Editing a minibinder against a HEPN domain protein

The target is a HEPN domain-containing protein from a Candidatus Gottesmanbacteria bacterium: MNTYIALSSLAMDLDRVSIGLYRKSYKMADRFAEEALKRRREIDGKKVKPYIVKLLGDMERSLKSADNDRKAEDTLMYSTLFQNAALAIK

The starting binder has 92 residues: MKTEELIEILDEAIEAAEELGGEAALYNFRDLKLSLINGSGPSERVVKYYLEAFLGYIDDDDDDDDDDDEAREKARKVAEKYIKKLEKSLKQ

Here is the predicted structure of the unmutated complex.
């Protein structure tokens, strides 16, 4: 998968996680968190800058957190930052 | 830390991003500042992450274009300074 497409898809999945958590739609949030982790596995760490690799790891830890309020805020942040990274590649 | 301190951090980050020409970072920092003014976040942790991303952008733009060296160095100092300050605040 193209790195731009993978990062953009990840950003979209994370936006959905954030929306789901803010709406207390936890099944939606869990579904898109699972999709985000699949997209993360498609990203080759050698094709992105080191700060993005760190961000990807922190995002994985965040998705496993039980703190839904913090997770809702952080997934929106990760979504924005990964979208910025995708646009910088293209 | 107080909201007013976070706004001051973001004001310095905005200035640095403007001088460097970092359009994505500039847009993000302005949005964060507006959110703070409106009382809707962000947390210190989120501000720290945006500063870390900005530092990554500065390092990514590591060509030897002399025209931007002063702006790049200022932006690096701003980002590093406030990342450390936020790290200390978050550990308390």
């Amino acid at each position: 998968m193209n790195t731009y497409i993978a990062l953009s898809s990840l950003a979209m999945d994370l936006d959905r996680v954030s929306i789901g958590l803010y709406r207390k739609s936890y099944k939606m949030a869990d579904r898109f968190a699972e999709e985000a982790l699949k997209r993360r596995r498609e990203i080759d760490g050698k094709k992105v800058k080191p700060y993005i690799v760190k961000l990807l790891g922190d995002m994985e830890r965040s998705l496993k957190s039980a703190d839904n309020d913090r997770k809702a805020e952080d997934t929106l942040m990760y979504s924005t930052l990964f979208q910025n990274a995708a646009l910088a590649i293209k | 830390m107080k909201t007013e301190e976070l706004i001051e951090i973001l004001d310095e980050a905005i200035e640095a991003a403007e001088e460097l020409g970092g359009e994505a970072a500039l847009y993000n920092f302005r949005d964060l500042k507006l959110s703070l003014i409106n009382g809707s976040g962000p947390s210190e942790r989120v501000v720290k992450y945006y500063l870390e991303a900005f530092l990554g952008y500065i390092d990514d733009d590591d060509d030897d274009d002399d025209d931007d060296d002063e702006a790049r160095e200022k932006a690096r100092k701003v980002a590093e300074k406030y990342i450390k300050k936020l790290e200390k605040s978050l550990k308390q």

The site is mostly helical. On the target, L55, M77, Y78 and L81 offer a hydrophobic surface, with charged and polar residues such as K49, D58, E73, D74 and N84 around it. All structures and effects on binding here come from computation, not experiment.

Each candidate is compared with the parent, the best design so far. Edits always refer to the binder.

The first candidate combines N28H and Y49R. In helix 2, N28 hydrogen-bonds to the target's N84, while Y49 in helix 3 packs against its L55, D58 and M77 and hydrogen-bonds to D58 and Y78. Predicted affinity decreases. H28 trades its bond for contact with the target's T80, and R49 forms a salt bridge with D58 but sits near the positive K54. Either the lost bond or the repulsion could be responsible.

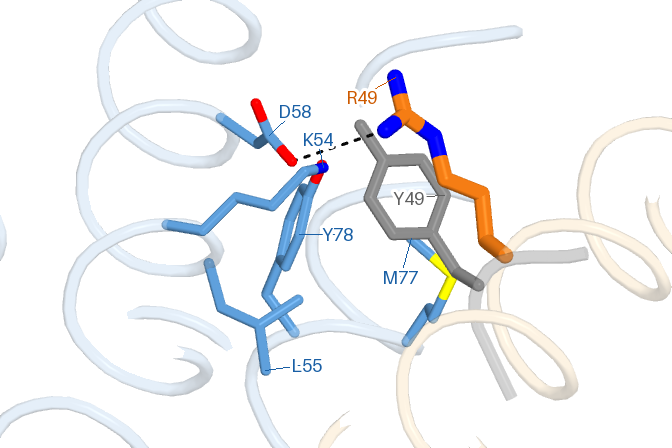
Y49R beside target K54, L55, D58, M77 and Y78, with the old side chain gray, the new one orange and the target's residues blue. Here and below, any dashes link polar atoms that lie close in one sampled model; a bond that most other predictions lack is treated as absent in the text.

Next come P42M, Y50K, A53L and Y57L. Y50 lies against the target's M77, T80 and L81, A53 also meets L81, and P42 and Y57 graze E73 and Y51, respectively. Predicted affinity decreases sharply, and the model cannot place the binder reliably. Putting lysine's charge on a hydrophobic patch is one plausible cause.

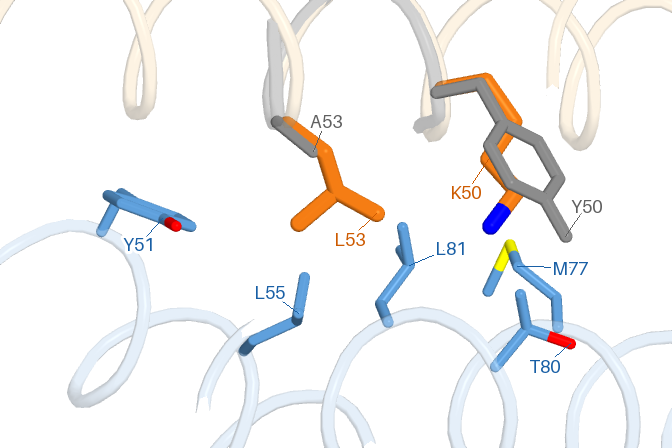
Y50K and A53L, overlaid on the parent's pose, near target M77, T80 and L81.

Y49A, on its own, removes the ring that reaches the target's L55, D58, M77 and Y78. Predicted affinity holds steady. Alanine keeps only M77, while the binder's Y57 and D60 gain contacts around the target's Y51. These may compensate, or the tyrosine may contribute less than its contacts suggest.

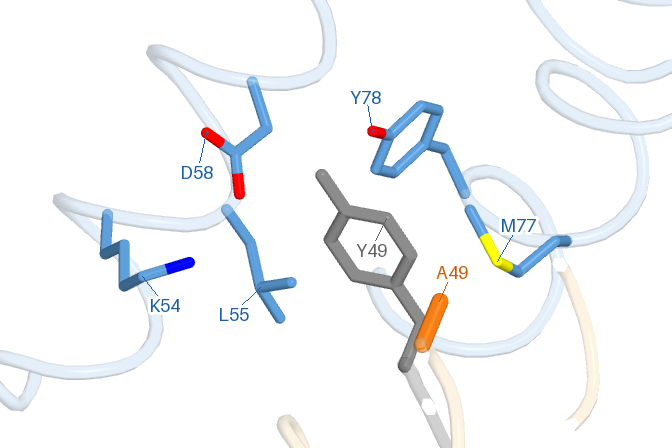
Y49A with target L55, D58, M77 and Y78.

N28D puts a charge on the residue that hydrogen-bonds to the target's N84. The result is a large increase in predicted affinity, and this becomes the parent. D28 keeps the bond, and a carboxylate is probably a better acceptor for the target's amide. Helix 2 also engages further, with Y27 against the target's N84 and L87 and D31 against T80, although the binder's S43 loses a backbone bond to E73 and A53 leaves L81.

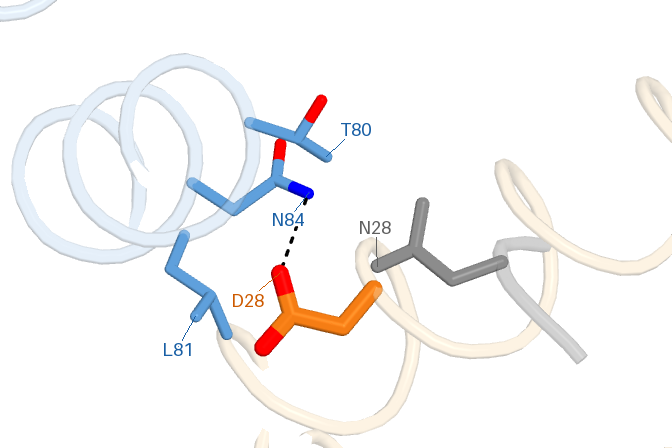
N28D next to target T80, L81 and N84.

E52K and R76K alter helices 3 and 4, at positions with no lasting target contact in this parent. Little happens to predicted affinity. Neither lysine engages the target, which probably explains the indifference.

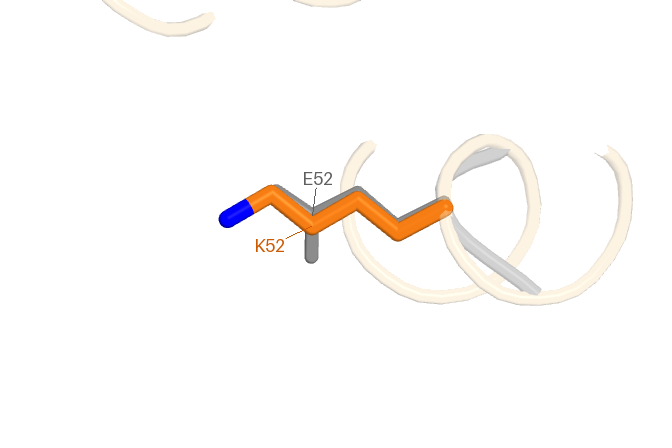
E52K, with no target residue near enough to show.

The next candidate carries S35R, G41K, V46I and K84A. Of the old residues, only V46 in helix 3 has steady contacts, with the target's E73 and M77. Predicted affinity increases, and all four edits are carried forward. I46 keeps both partners, R35 brushes the target's L76, and D28 now reaches L81, though Y50 loses a bond to M77's backbone. Isoleucine may fill the space better, but no edit can be credited alone.

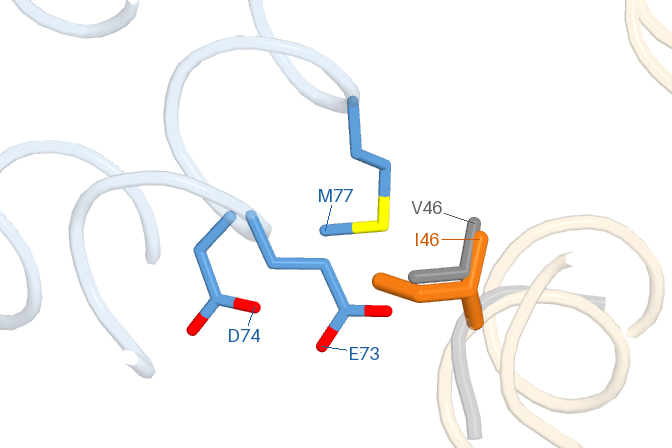
V46I against target E73, D74 and M77.

A24R, R35K, R45M and Y50F are tried together. A24 lightly touches the target's Y51, N84, A85 and A88, R35 skims L76, and Y50 covers M77, T80 and L81. R45, in helix 3, forms salt bridges with the target's E73 and D74 despite lying close to R70. Predicted affinity decreases steeply, leaving no dependable pose. Methionine cannot make those salt bridges, and arginine may be too bulky at 24.

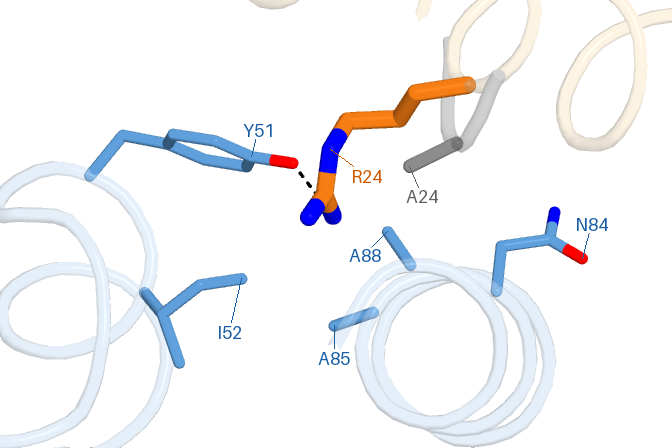
A24R among target Y51, I52, N84, A85 and A88.

Another set is E23K, R45I, Y50F and D60E. E23 only brushes the target's A88, R45 and Y50 sit as just described, and D60 in helix 3 rests on the target's P50 and Y51, bonding to the latter's backbone. There is a large decrease in predicted affinity, again without a trustworthy pose. Both this candidate and the previous one remove R45's charge and Y50's hydroxyl, so those effects cannot be separated.

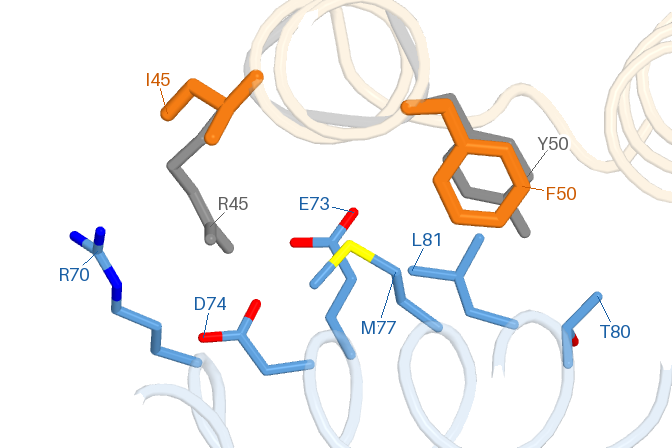
Y50F and R45I, superimposed on the parent's pose, with target E73, D74, M77, T80 and L81.

D31T is paired with D65N. D31 packs against the target's T80 and hydrogen-bonds to N84, while D65 is in a loop with no steady contact. Predicted affinity increases, making this the new parent. T31 keeps T80 but gives up the bond, and R35 now packs on the target's L76 and hydrogen-bonds to T80. Removing a neighboring negative charge may free the arginine, though D65N could also contribute.

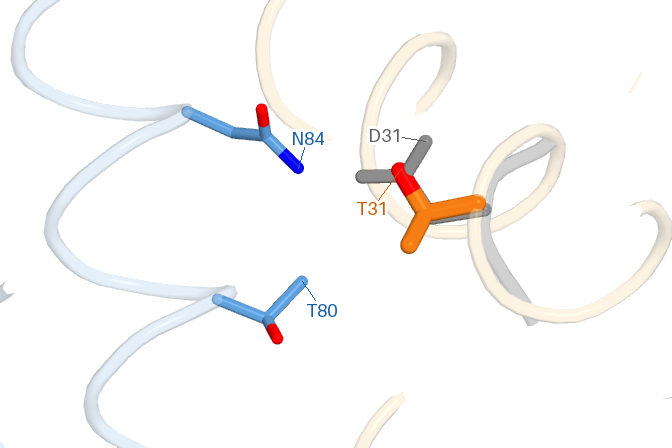
D31T beside target T80 and N84.

Y49N comes with D69G. Y49 now spans the target's L55, M77, Y78 and L81 and bonds to D58, whereas D69 in helix 4 has no regular partner. Predicted affinity is essentially unchanged. N49 retains only M77, A53 regains L81, and the binder's Y27 and D61 lose contact with L87 and K49, respectively. As with alanine, the ring appears dispensable.

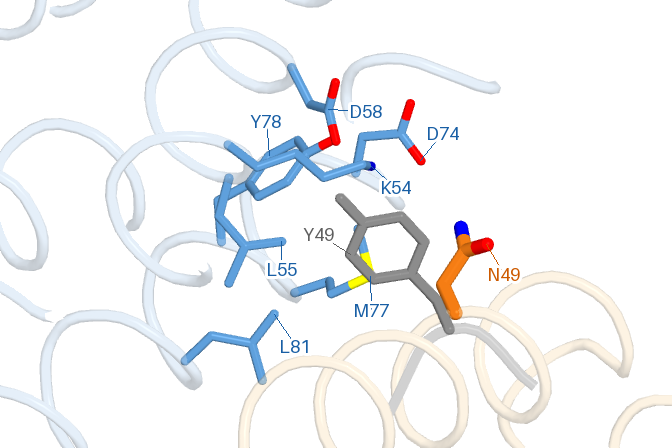
Y49N with target L55, D58, M77, Y78 and L81.

Now take A24W, Y27H, R35T and Y49D. A24 grazes the target's N84, A85 and A88, Y27 lies on N84 and L87, R35 holds L76 and T80, and Y49 has the contacts just described. Predicted affinity decreases heavily, and the binder's placement becomes uncertain. Tryptophan may not fit at 24, and aspartate at 49 could repel the target's D58.

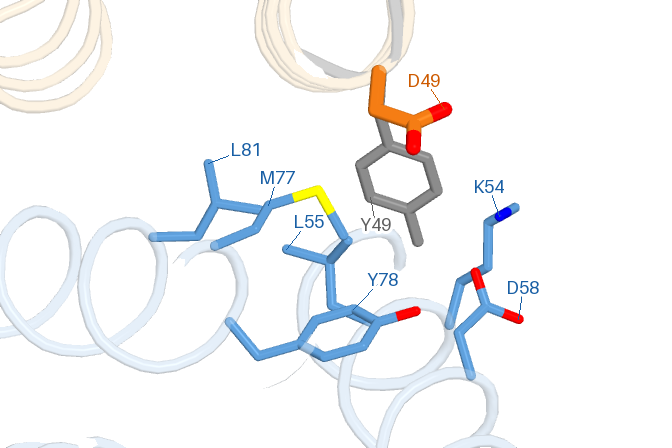
Y49D, placed on the parent's pose, near target K54, L55, D58 and M77.

E70R reverses a charge in the binder's helix 4, where the glutamate has no steady target contact. Predicted affinity decreases. The arginine finds no partner either. The salt bridge from the binder's D61 to the target's K49 disappears, but it also did so without penalty in the Y49N candidate, so the contacts leave this result unexplained.

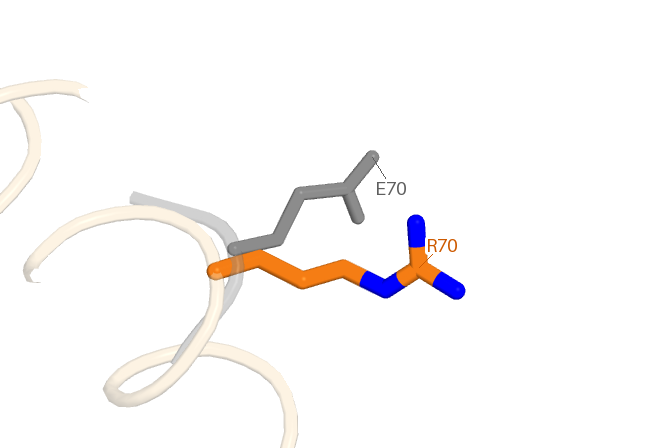
E70R, with no target residue within drawing distance.

D60N neutralizes a residue that packs against the target's K49, P50 and Y51 and bonds to Y51's backbone. This brings a decrease in predicted affinity. N60 keeps P50 and the bond but loses the other packing, while Y57 picks up K49. A negative charge probably suits this spot beside a lysine and a backbone amide.

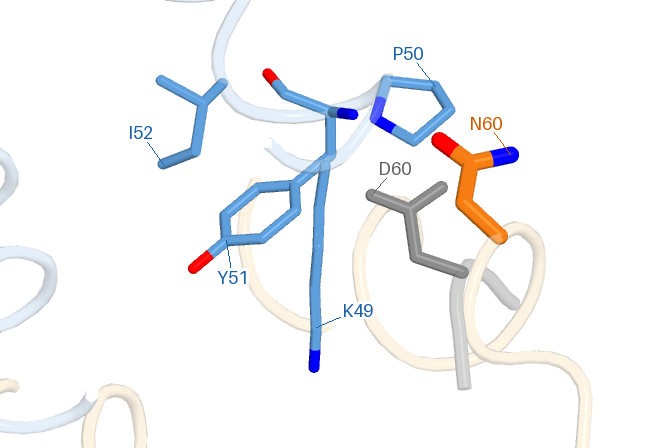
D60N beside target K49, P50, Y51 and I52.

E23K, Y27F, R35E and Y49P arrive together. The old residues meet the target at A88 (E23, faintly), N84 and L87 (Y27), L76 and T80 (R35), and the hydrophobic surface and D58 (Y49). Predicted affinity decreases greatly. F27 keeps only its packing on N84, E35 hardly reaches its partners, and P49 touches just M77. Since smaller residues are tolerated at 49, proline's disruption of the helix or the weakened helix 2 contacts are likelier causes than the missing ring.

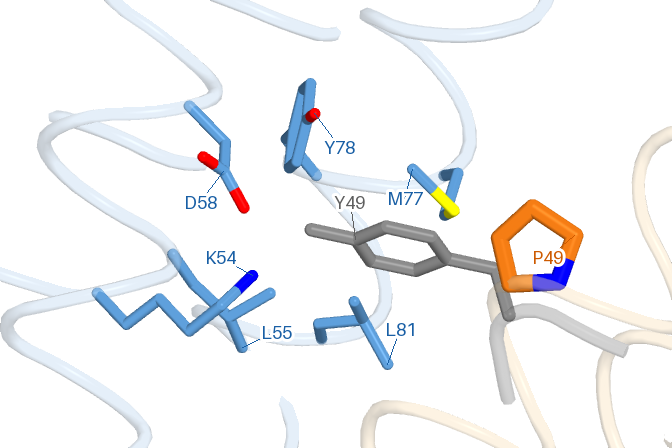
Y49P with target L55, D58, M77, Y78 and L81.

A24V, I46M, Y57F and D60N make up another candidate. A24 sits lightly by the target's N84, A85 and A88, I46 rests on E73 and M77, Y57 on Y51, and D60 on K49 through Y51. A large decrease in predicted affinity follows, with no convincing pose. D60N alone costs less, so the other edits probably add to the damage.

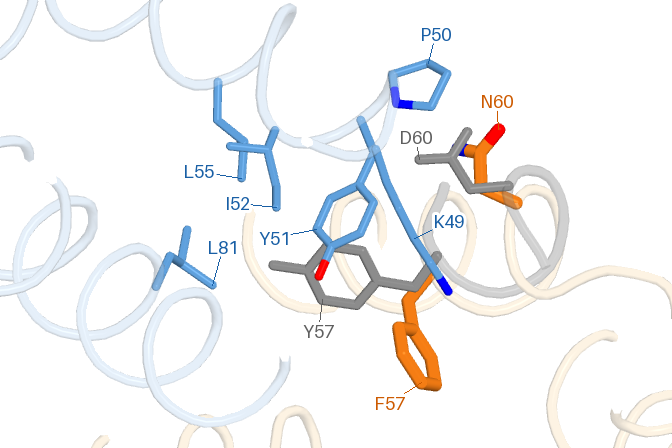
D60N and Y57F near target K49, P50 and Y51.

I46P, Y49T, Y57Q and D60E all fall in helix 3, where the old residues run along the target from E73 and M77, past L55, to Y51 and K49. Predicted affinity decreases substantially. Many contacts survive, and Q57 adds a hydrogen bond to the target's Y51, but T49 keeps only M77 and both E60 and D61 lose K49. Proline may strain the helix in a way the contacts do not reveal.

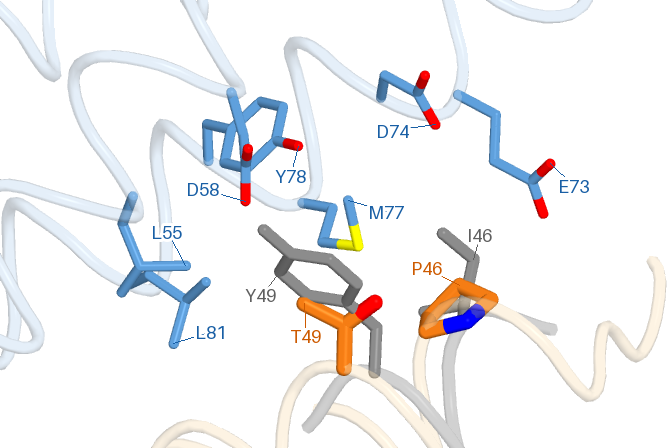
Y49T and I46P with target L55, D58, E73 and M77.

K2S changes a loop residue at the binder's N-terminus that has no steady contact with the target. Predicted affinity stays about level. Serine makes no contact either, so this position probably matters little.

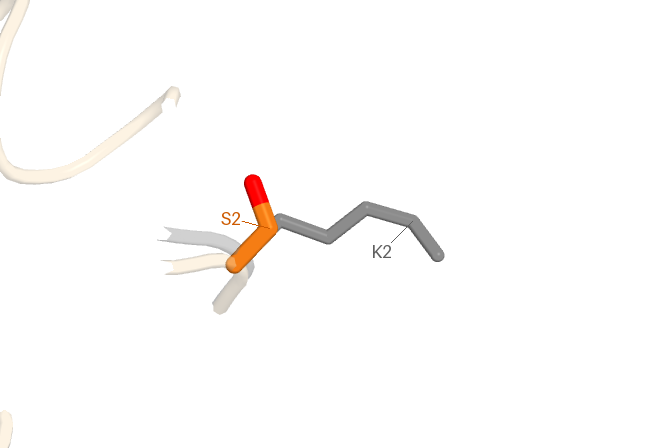
K2S, with no target residue close enough to appear.

The best design carries N28D, D31T, S35R, G41K, V46I, D65N and K84A. Its predicted affinity is far above that of the start, and its interface is modelled with confidence: MKTEELIEILDEAIEAAEELGGEAALYDFRTLKLRLINGSKPSERIVKYYLEAFLGYIDDDDDDNDDDDEAREKARKVAEKYIAKLEKSLKQ

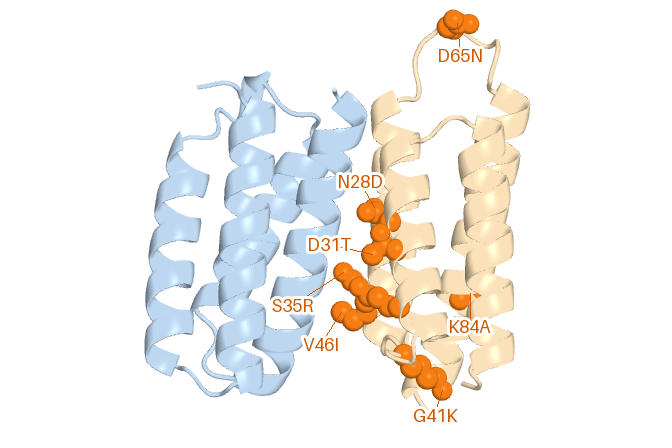
The final complex, with the target pale blue, the binder pale orange and side chains that differ from the start as orange spheres.

The predictions favor a binder that holds this target with two helices. On helix 2, the clearest preference is aspartate at 28, bonding to the target's N84. Around it, the best design puts an aromatic Y27 on L87, a small neutral T31 on T80, and a long R35 reaching L76 and T80. On helix 3, it uses a positive R45 for the target's E73 and D74, hydrophobic I46 and Y50 over M77, and Y57 on Y51, though none of these is tested alone. Aspartate is favored over asparagine at 60, near the target's K49, while position 49 of the binder tolerates alanine or asparagine.

The predictions argue against D60N and E70R individually. Evidence from combined edits also suggests avoiding larger residues at 24, charge at 49 or 50, loss of the charge at 45, and proline in helix 3.